# Shaping a helical minibinder against a phosphohydrolase

The site on this phosphohydrolase poses a problem of mixed chemistry: its helices expose aliphatic and aromatic side chains among charged ones, while a neighboring loop offers backbone hydrogen bonds. A 63-residue minibinder has to cover the greasy surface without stranding the polar groups. Every complex here is a computed model, and every binding outcome is a prediction rather than a measurement.

Target sequence: MKEDLSQFIGLSDSRLFHMRGVAYKSYELARNVFKMEEDKARSLFTMGLMHDFAYAFVENQTEHEHEGGRILELSGFNWAEAVFNHGDPDADNWTDELLILNLADMTTSPDGKPITIGQRLEDIENRYGTDSIQATKARKLNKRIKEELAKRNLIIPNL

Starting binder: NLKKALKKFKRKLKLFKKGKVSKKEFSKATKKFIESLMEYVIEKLGDNKDAKKFKEAFALSFK

Predicted structure:
């Protein structure tokens, strides 16, 4: 598959489609599951859209969450902490915004299509191996997401 | 267009870290990048009215 060369280093079209998918899912979760007001839900769309932008800034991909959060914090972005912590099952303070972002990220395919969390985990296991660091982290993240939803008495069908 | 916006954002970050650009100027650069990103991924991949509401509201994510 040929990447668009106008989309340079770190933000391929596939990555951008994923970021868009997470943006729409974050908005949908905020409105329909968390029952947030429209203005807040729209702000979380922007959080989802920006959550992976720092792939364009890092040499080591495992640092994109922290670097993205740091850059956004410097600019006054409200949800910088959620971006900083996304993907980390061991983050201490799971705000509603962090939970939404992690859940949206785990229910959006790498190319931006809606999927179940189970399908996302299966894809990760197939790509990296069941015993991989990536799969282990994803399973821990899924467990933590389910715990945080349960704390809030939130039910998401076909999760 | 998005490639140019990303290059500008990277330059502003570098200058900000050197103390040559204010926090207000860096926040503005971030907002311009977000606008460019939305235009690319929303307009090129869809022409729906929902896309416009998100573009109009991106400032709601800033303090």
């Amino acid at each position: 598959m040929k990447e668009d060369l106008s989309q340079f280093i770190g933000l391929s079209d596939s990555r951008l489609f994923h970021m868009r998918g997470v943006a729409y899912k974050s908005y949908e979760l905020a409105r329909n599951v968390f029952k947030m007001e429209e203005d807040k839900a729209r702000s979380l769309f922007t959080m989802g859209l920006m959550h992976d932008f720092a792939y364009a800034f890092v040499e080591n991909q495992t640092e994109h969450e922290h670097e993205g959060g740091r850059i956004l914090e410097l600019s006054g972005f409200n949800w910088a902490e959620a971006v900083f912590n996304h993907g980390d099952p061991d983050a201490d303070n799971w705000t509603d915004e962090l939970l939404i972002l992690n859940l949206a990220d785990m229910t959006t395919s790498p190319d931006g299509k809606p999927i179940t969390i189970g399908q996302r985990l299966e894809d990760i296991e197939n790509r990296y191996g069941t015993d991989s660091i990536q799969a282990t982290k994803a399973r821990k993240l899924n467990k933590r997401i389910k715990e945080e939803l349960a704390k809030r008495n939130l039910i998401i069908p076909n999760l | 267009n998005l490639k140019k916006a990303l290059k500008k954002f990277k330059r502003k970050l570098k200058l900000f870290k050197k103390g040559k650009v204010s926090k207000k100027e860096f926040s503005k650069a971030t907002k311009k990048f977000i606008e460019s990103l939305m235009e690319y991924v929303i307009e090129k991949l869809g022409d729906n009215k929902d896309a416009k509401k998100f573009k109009e509201a991106f400032a709601l994510s800033f303090k």

Each variant is built on and compared with the baseline, the best design so far.

## Variant 1

The binder changes L to F at position 6, S to A at 27 and I to L at 34. In helix 1, L6 lies against target F8, A56 and F57. In helix 2, S27 hydrogen-bonds to the target S75 backbone, and I34 meets target T46 and M50.

Predicted affinity is higher, and all three substitutions enter the baseline. F6 contacts target F8, I9 and A56, L34 settles against target M50 and F53, and A27 stays on target S75 without the hydrogen bond. Better hydrophobic fit may outweigh that missing bond.

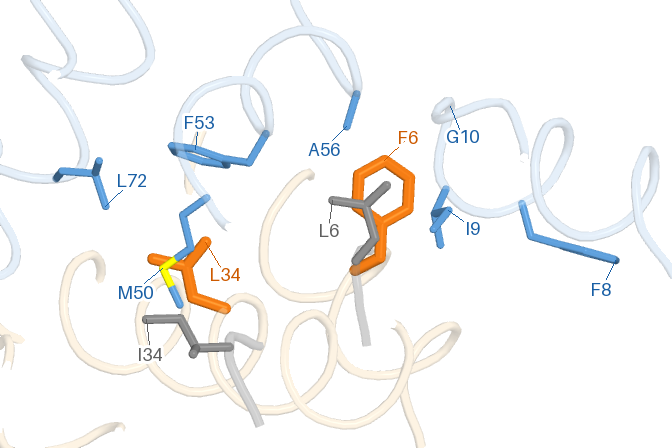
L to F at 6 and I to L at 34 near target F8, I9, M50 and F53, with old side chains gray, new ones orange and target residues blue. Throughout, dashed lines are the polar contacts of just the one model drawn; the text goes by what most predictions agree on, which may be fewer bonds.

## Variant 2

The substitutions are L to W at position 37 and S to Q at 61. L37 touches target L11, while S61, in the binder's tail, hydrogen-bonds to the backbones of target S43 and N78.

The result is a large predicted loss. W37 spreads across target I9, L16, M19 and neighbors, and Q61 bonds to target S43, N78 and W79. Despite these added contacts, either larger side chain may crowd its site.

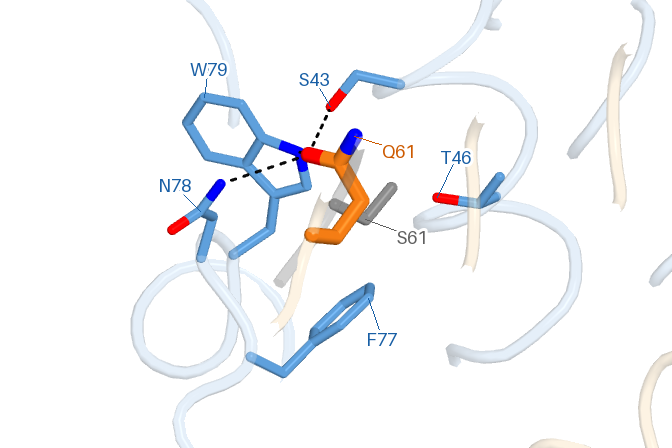
S to Q at 61, beside target S43, N78 and W79.

## Variant 3

This variant takes L to F at position 45, L to K at 60 and K to R at 63. L45 grazes target R20, L60 contacts target D39 and N78, and K63 pairs backbones with target G76.

It is predicted to bind better and becomes the baseline. Binder F45 covers target L16, F17 and R20, while R63 adds a salt bridge to target E73 and a bond to the target F77 backbone. K60 hardly engages. The ring and the guanidinium are both plausible contributors.

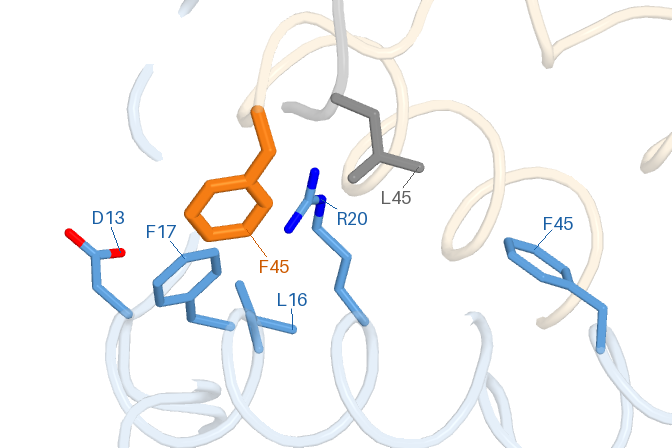
L to F at 45, among target L16, F17 and R20.

## Variant 4

The binder takes L to F at position 2, K to R at 53 and R to L at 63. L2 touches target L5 and I9, K53 in helix 3 sits near the like-charged target R42, and R63 bridges to target E73.

Predicted affinity is far lower. F2 retains only target I9, R53 preserves the charge conflict, and L63 keeps just the backbone pairing. Losing the tail's polar side chain is a likely cost.

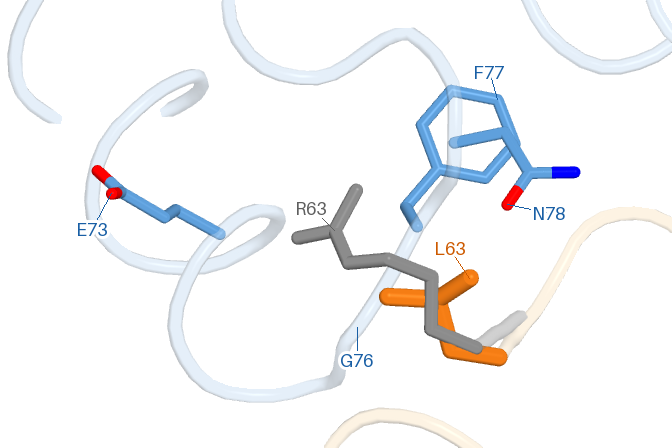
R to L at 63, near target E73, G76 and F77.

## Variant 5

Here the changes are L to R at position 34 and F to L at 54. L34 rests on target M50 and F53, and binder F54 on target R42 and F45.

A large predicted loss follows. R34 bonds to target S75 but leaves target F53, and L54 no longer reaches target R42. Putting charge into a hydrophobic patch is probably costly, and the smaller residue at 54 may add to the damage.

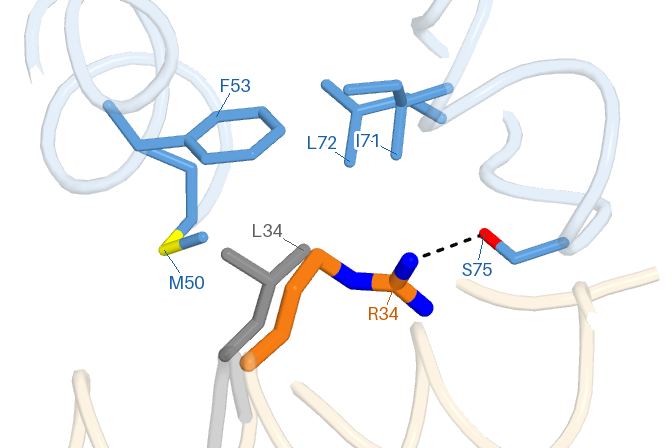
L to R at 34, near target M50, F53 and S75.

## Variant 6

The substitutions are K to M at position 44, F to N at 45 and K to S at 53. K44 forms salt bridges with target D4 and D13, binder F45 covers target L16, F17 and R20, and K53 adjoins target R42.

Predicted affinity is about the same, so the baseline stays. N45 keeps only target F17, but M44 contacts target L16 and F17, and S53 hydrogen-bonds to target R42. These may offset the missing ring and salt bridges.

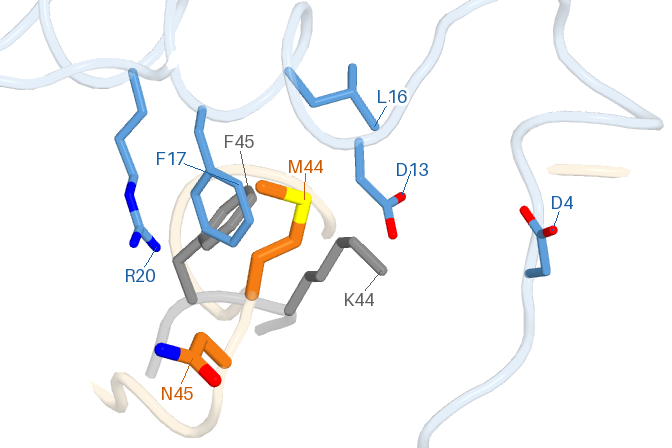
K to M at 44 and F to N at 45, near target D13, L16 and F17.

## Variant 7

The binder changes K to W at position 31, K to G at 53 and S to A at 61. K31 skims target S75, K53 leans on target R42, and S61 bonds to target S43.

This variant is predicted to bind worse. W31 finds no stable partner, G53 nearly leaves target R42, and A61 keeps its backbone bonds but loses the one to target S43. The missing hydroxyl could matter, as could glycine's tendency to loosen a helix.

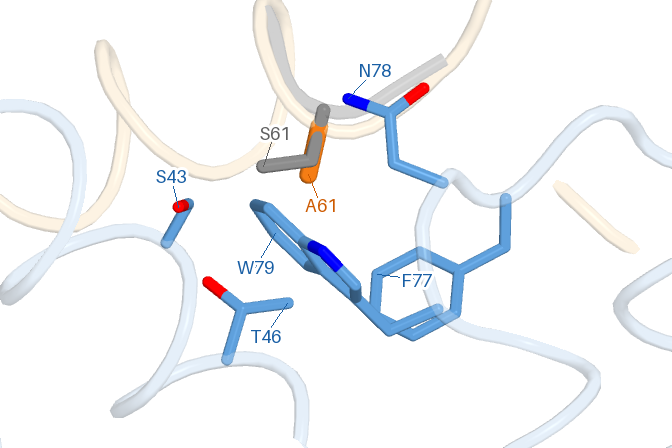
S to A at 61, beside target S43, F77 and N78.

## Variant 8

This set is K to Y at position 23, F to V at 58 and S to R at 61. K23 touches target L74, F58 meets target T46 and F77, and S61 ties into target S43 and N78.

Predicted affinity falls sharply. The binder shifts on the target: Y23 bonds to the target L74 backbone, but V58 loses most contact and R61 gives up serine's hydrogen bonds. As in variant 2, position 61 seems ill-suited to a long side chain.

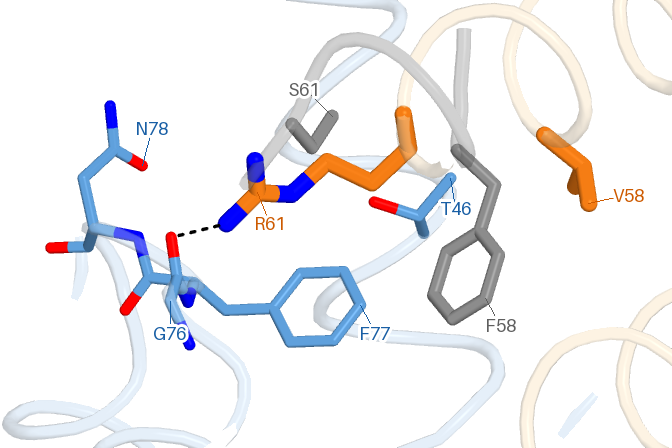
S to R at 61 and F to V at 58 near target T46, F77 and N78, with the old binder overlaid on the new pose.

## Variant 9

The substitutions are E to M at position 43, F to V at 45 and K to M at 53. E43 brushes target K2, binder F45 spans target L16, F17 and R20, and K53 faces target R42.

There is no clear predicted change. M43 contacts target K2, V45 keeps the ring's partners, and M53 lies along target Y27, R42 and F45. Binder F54 loses those last two, suggesting that packing is traded rather than added.

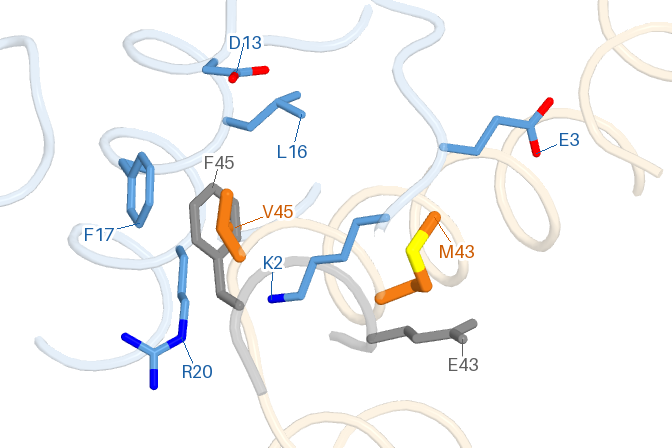
F to V at 45 and E to M at 43, near target K2, L16, F17 and R20.

## Variant 10

The binder takes K to N at position 23, K to E at 53 and F to Y at 62. K23 contacts target L74, K53 abuts target R42, and F62 lies across target S75, G76 and F77.

Predicted affinity is lower, even though E53 forms a salt bridge with target R42 and Y62 bonds to target S75. N23 loses its contact and binder F54 leaves target R42, which may outweigh the new polar pairs.

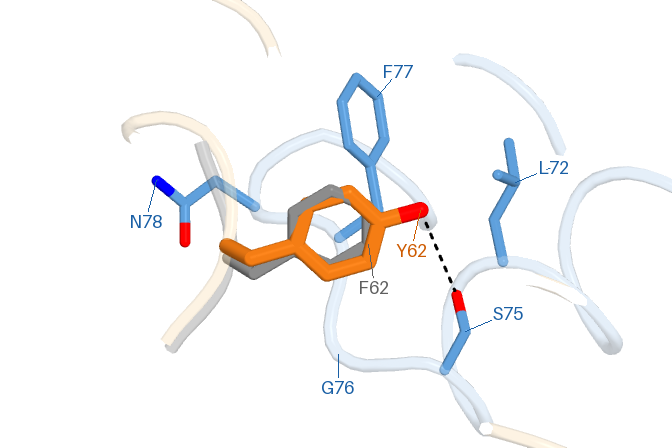
F to Y at 62, beside target S75, G76 and F77.

## Variant 11

Here the changes are A to P at position 27, Y to D at 40 and F to L at 62. A27 touches target S75, Y40 bonds to target D4 and rests on target L5 and L16, and F62 covers target S75 through F77.

The variant is predicted to bind much worse. D40 has no lasting contact, L62 keeps only target F77, and P27 moves to target L74. Lost aromatic surface and a proline within helix 2 are both likely liabilities.

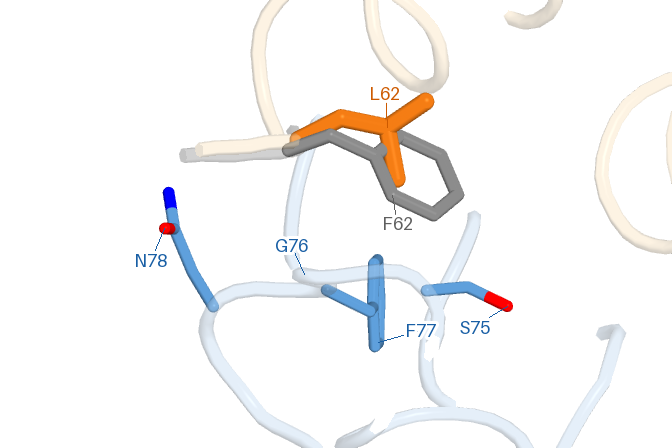
F to L at 62, near target S75, G76 and F77.

## Variant 12

The substitutions are K to Y at position 17 and E to F at 43. K17 has no steady partner, and E43 only skims target K2.

Predicted affinity holds level. Y17 hydrogen-bonds to target E67, while F43 makes no persistent contact. Both positions appear peripheral.

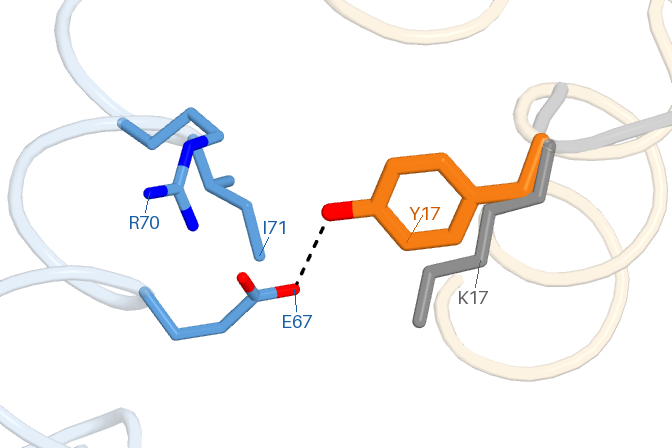
K to Y at 17, near target E67, R70 and I71.

## Variant 13

The binder changes F to Y at position 6 and A to L at 57. F6 sits among target F8, I9 and A56, and A57 against target R42.

The outcome is a predicted loss. Y6 adds a bond to the target A56 backbone and L57 stays on target R42, but binder F54 and F58 lose target R42 and F77, respectively. The bulkier leucine may disturb helix 3, or the hydroxyl may not repay its desolvation.

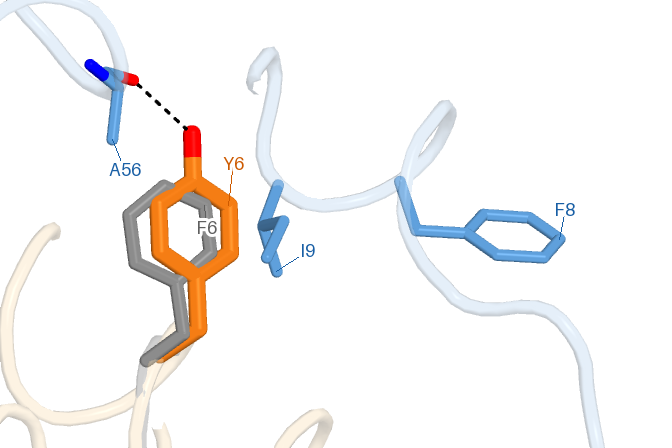
F to Y at 6, among target F8, I9 and A56.

## Variant 14

This set is F to E at position 6, T to H at 30 and R to L at 63. F6 contacts target F8, I9 and A56, T30 touches target I71, and R63 pairs with target E73.

Predicted affinity is much lower. E6 brings charge against target F8, I9 and F57, H30 presses among target F53, I71 and L72, and L63 again forfeits the salt bridge. Polar groups in greasy surroundings probably compound the weakened tail.

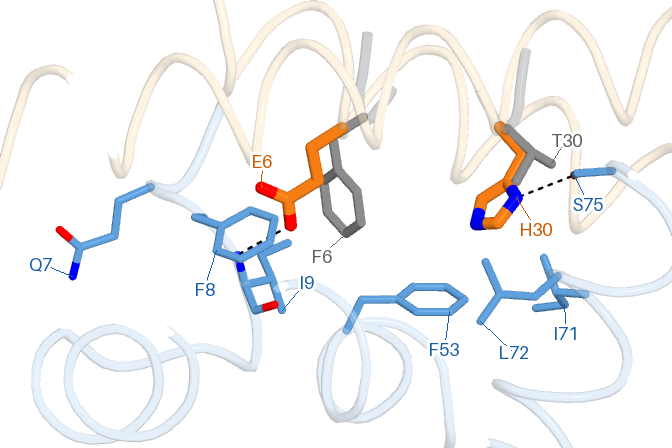
F to E at 6 and T to H at 30, near target F8, I9, F53 and I71.

## Variant 15

The substitutions are K to I at position 3, K to Q at 23 and D to Y at 50. K3 touches target F8, K23 touches target L74, and D50 bonds to target Y24.

Predicted binding is essentially unchanged. I3 keeps target F8, and Q23 adds a bond to the target L74 backbone. Y50 barely reaches target Y24, but binder D47 takes over that hydrogen bond, perhaps cushioning the change.

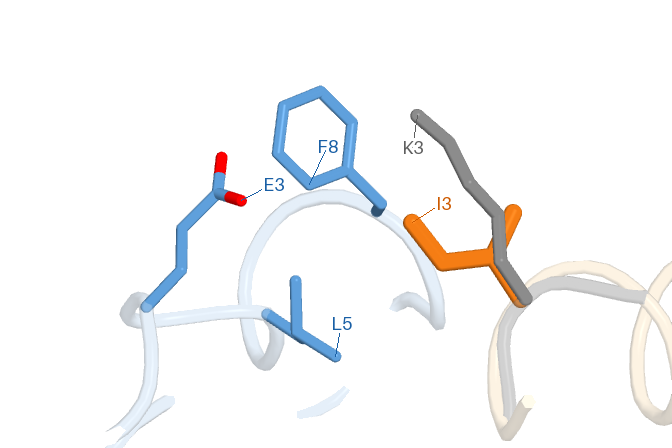
K to I at 3, near target L5 and F8.

## Variant 16

The binder takes L to F at position 13 and F to Y at 58. L13 meets target F57, and F58 meets target T46 and F77.

The prediction is a tie with the baseline. F13 extends to target I71, and Y58 trades target F77 for M50. Both sites seem to accept these related side chains.

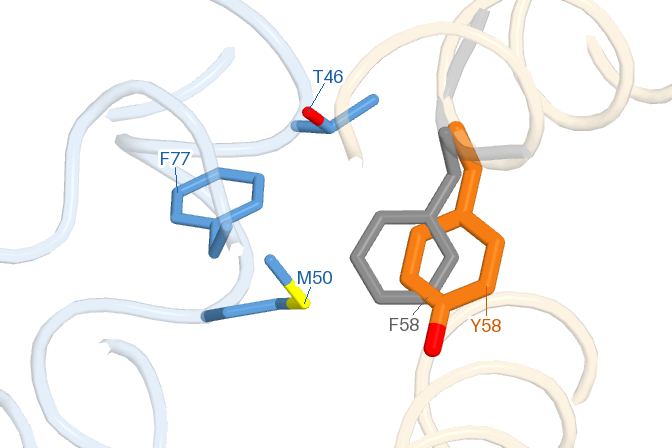
F to Y at 58, near target T46, M50 and F77.

## Variant 17

Here the changes are K to Y at position 7 and R to H at 63. K7 has no stable contact, while R63 engages target E73, G76 and F77.

Predicted affinity stays about even. Y7 grazes target F8, and H63 lacks the salt bridge but hydrogen-bonds to target G76 and N78. Set against the leucine variants, this suggests that position 63 needs hydrogen bonding more than charge.

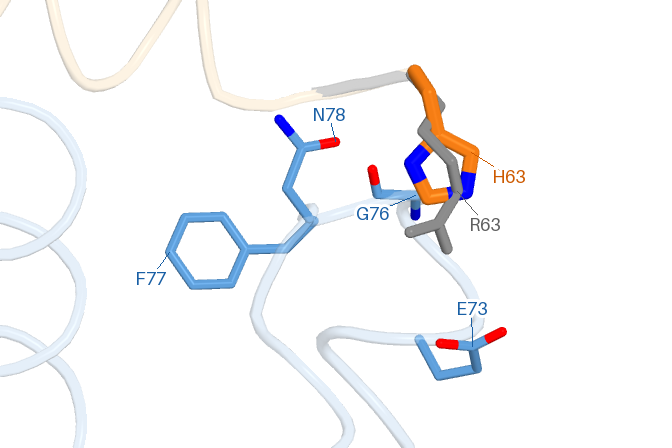
R to H at 63, beside target E73, G76 and N78.

## Variant 18

The substitutions are K to L at position 3, K to V at 23 and K to E at 31. These lysines touch target F8, L74 and, faintly, S75, respectively.

The predicted loss is large. L3 keeps target F8, V23 nearly leaves target L74, E31 has no partner, and binder F62 and R63 stop resting on target G76. The tail may loosen, but these modest changes do not fully explain the drop.

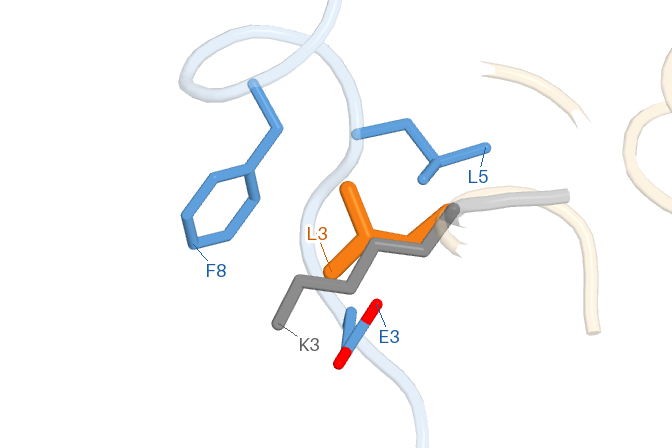
K to L at 3, near target L5 and F8.

## Variant 19

The binder changes K to Q at position 23 and I to F at 42. K23 lies on target L74, and I42 has no steady contact.

A predicted gain carries both substitutions into the baseline. Q23 bonds to the target L74 backbone, F42 reaches target F45, and binder F54 picks up target Y27. Since Q23 also appears in the level variant 15, the new aromatic packing is the likelier cause, though neither substitution is tested alone.

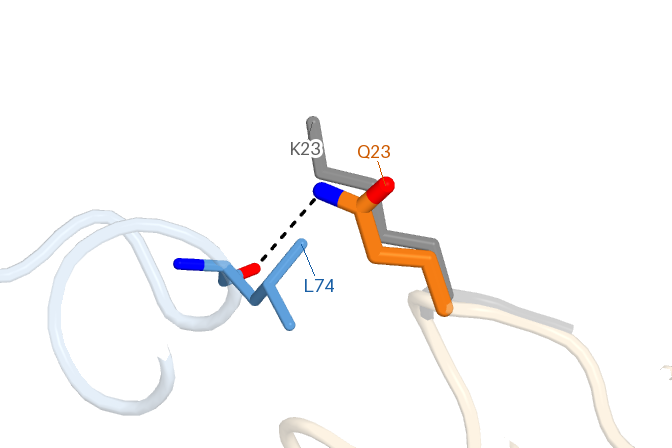
K to Q at 23, beside target L74.

## What this target wants

The best design is variant 19, which also carries the substitutions of variants 1 and 3. It is predicted to bind far better than the start, with a confidently modeled interface.

Final binder: NLKKAFKKFKRKLKLFKKGKVSQKEFAKATKKFLESLMEYVFEKFGDNKDAKKFKEAFAKSFR

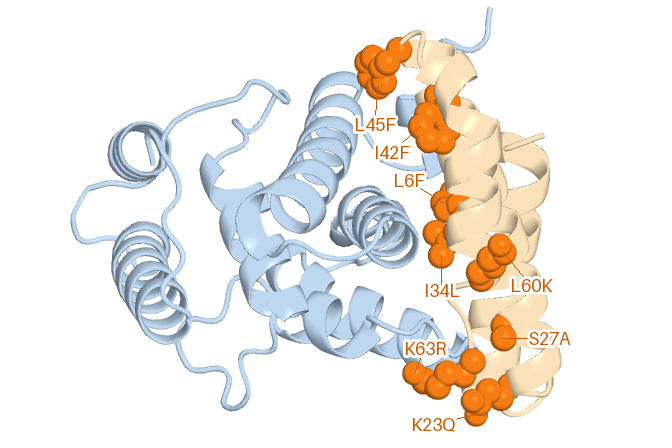
The final complex, with the target pale blue, the binder pale orange and side chains that differ from the start as orange spheres.

Because substitutions come in groups, individual preferences remain inferences. The predictions favor a broad hydrophobic face: binder F6 on target F8 and I9, L34 on target M50 and F53, and binder F42 and F54 on target F45. Rings also suit binder positions 40, 58 and 62. Binder position 45 favors phenylalanine over leucine, but accepts smaller residues when its neighbors change too.

In the tail, the predictions favor a small serine at 61 for target S43 and N78, and a hydrogen-bonding residue, arginine or histidine, at 63. Glutamine at 23 can reach the target L74 backbone.

They disfavor charge at binder positions 6, 34 and 40, long side chains at 61, leucine at 63, and probably tryptophan at 37 and proline at 27. Extra contacts alone are a poor guide: even the variant that pairs binder position 53 with target R42 in a salt bridge has lower predicted affinity.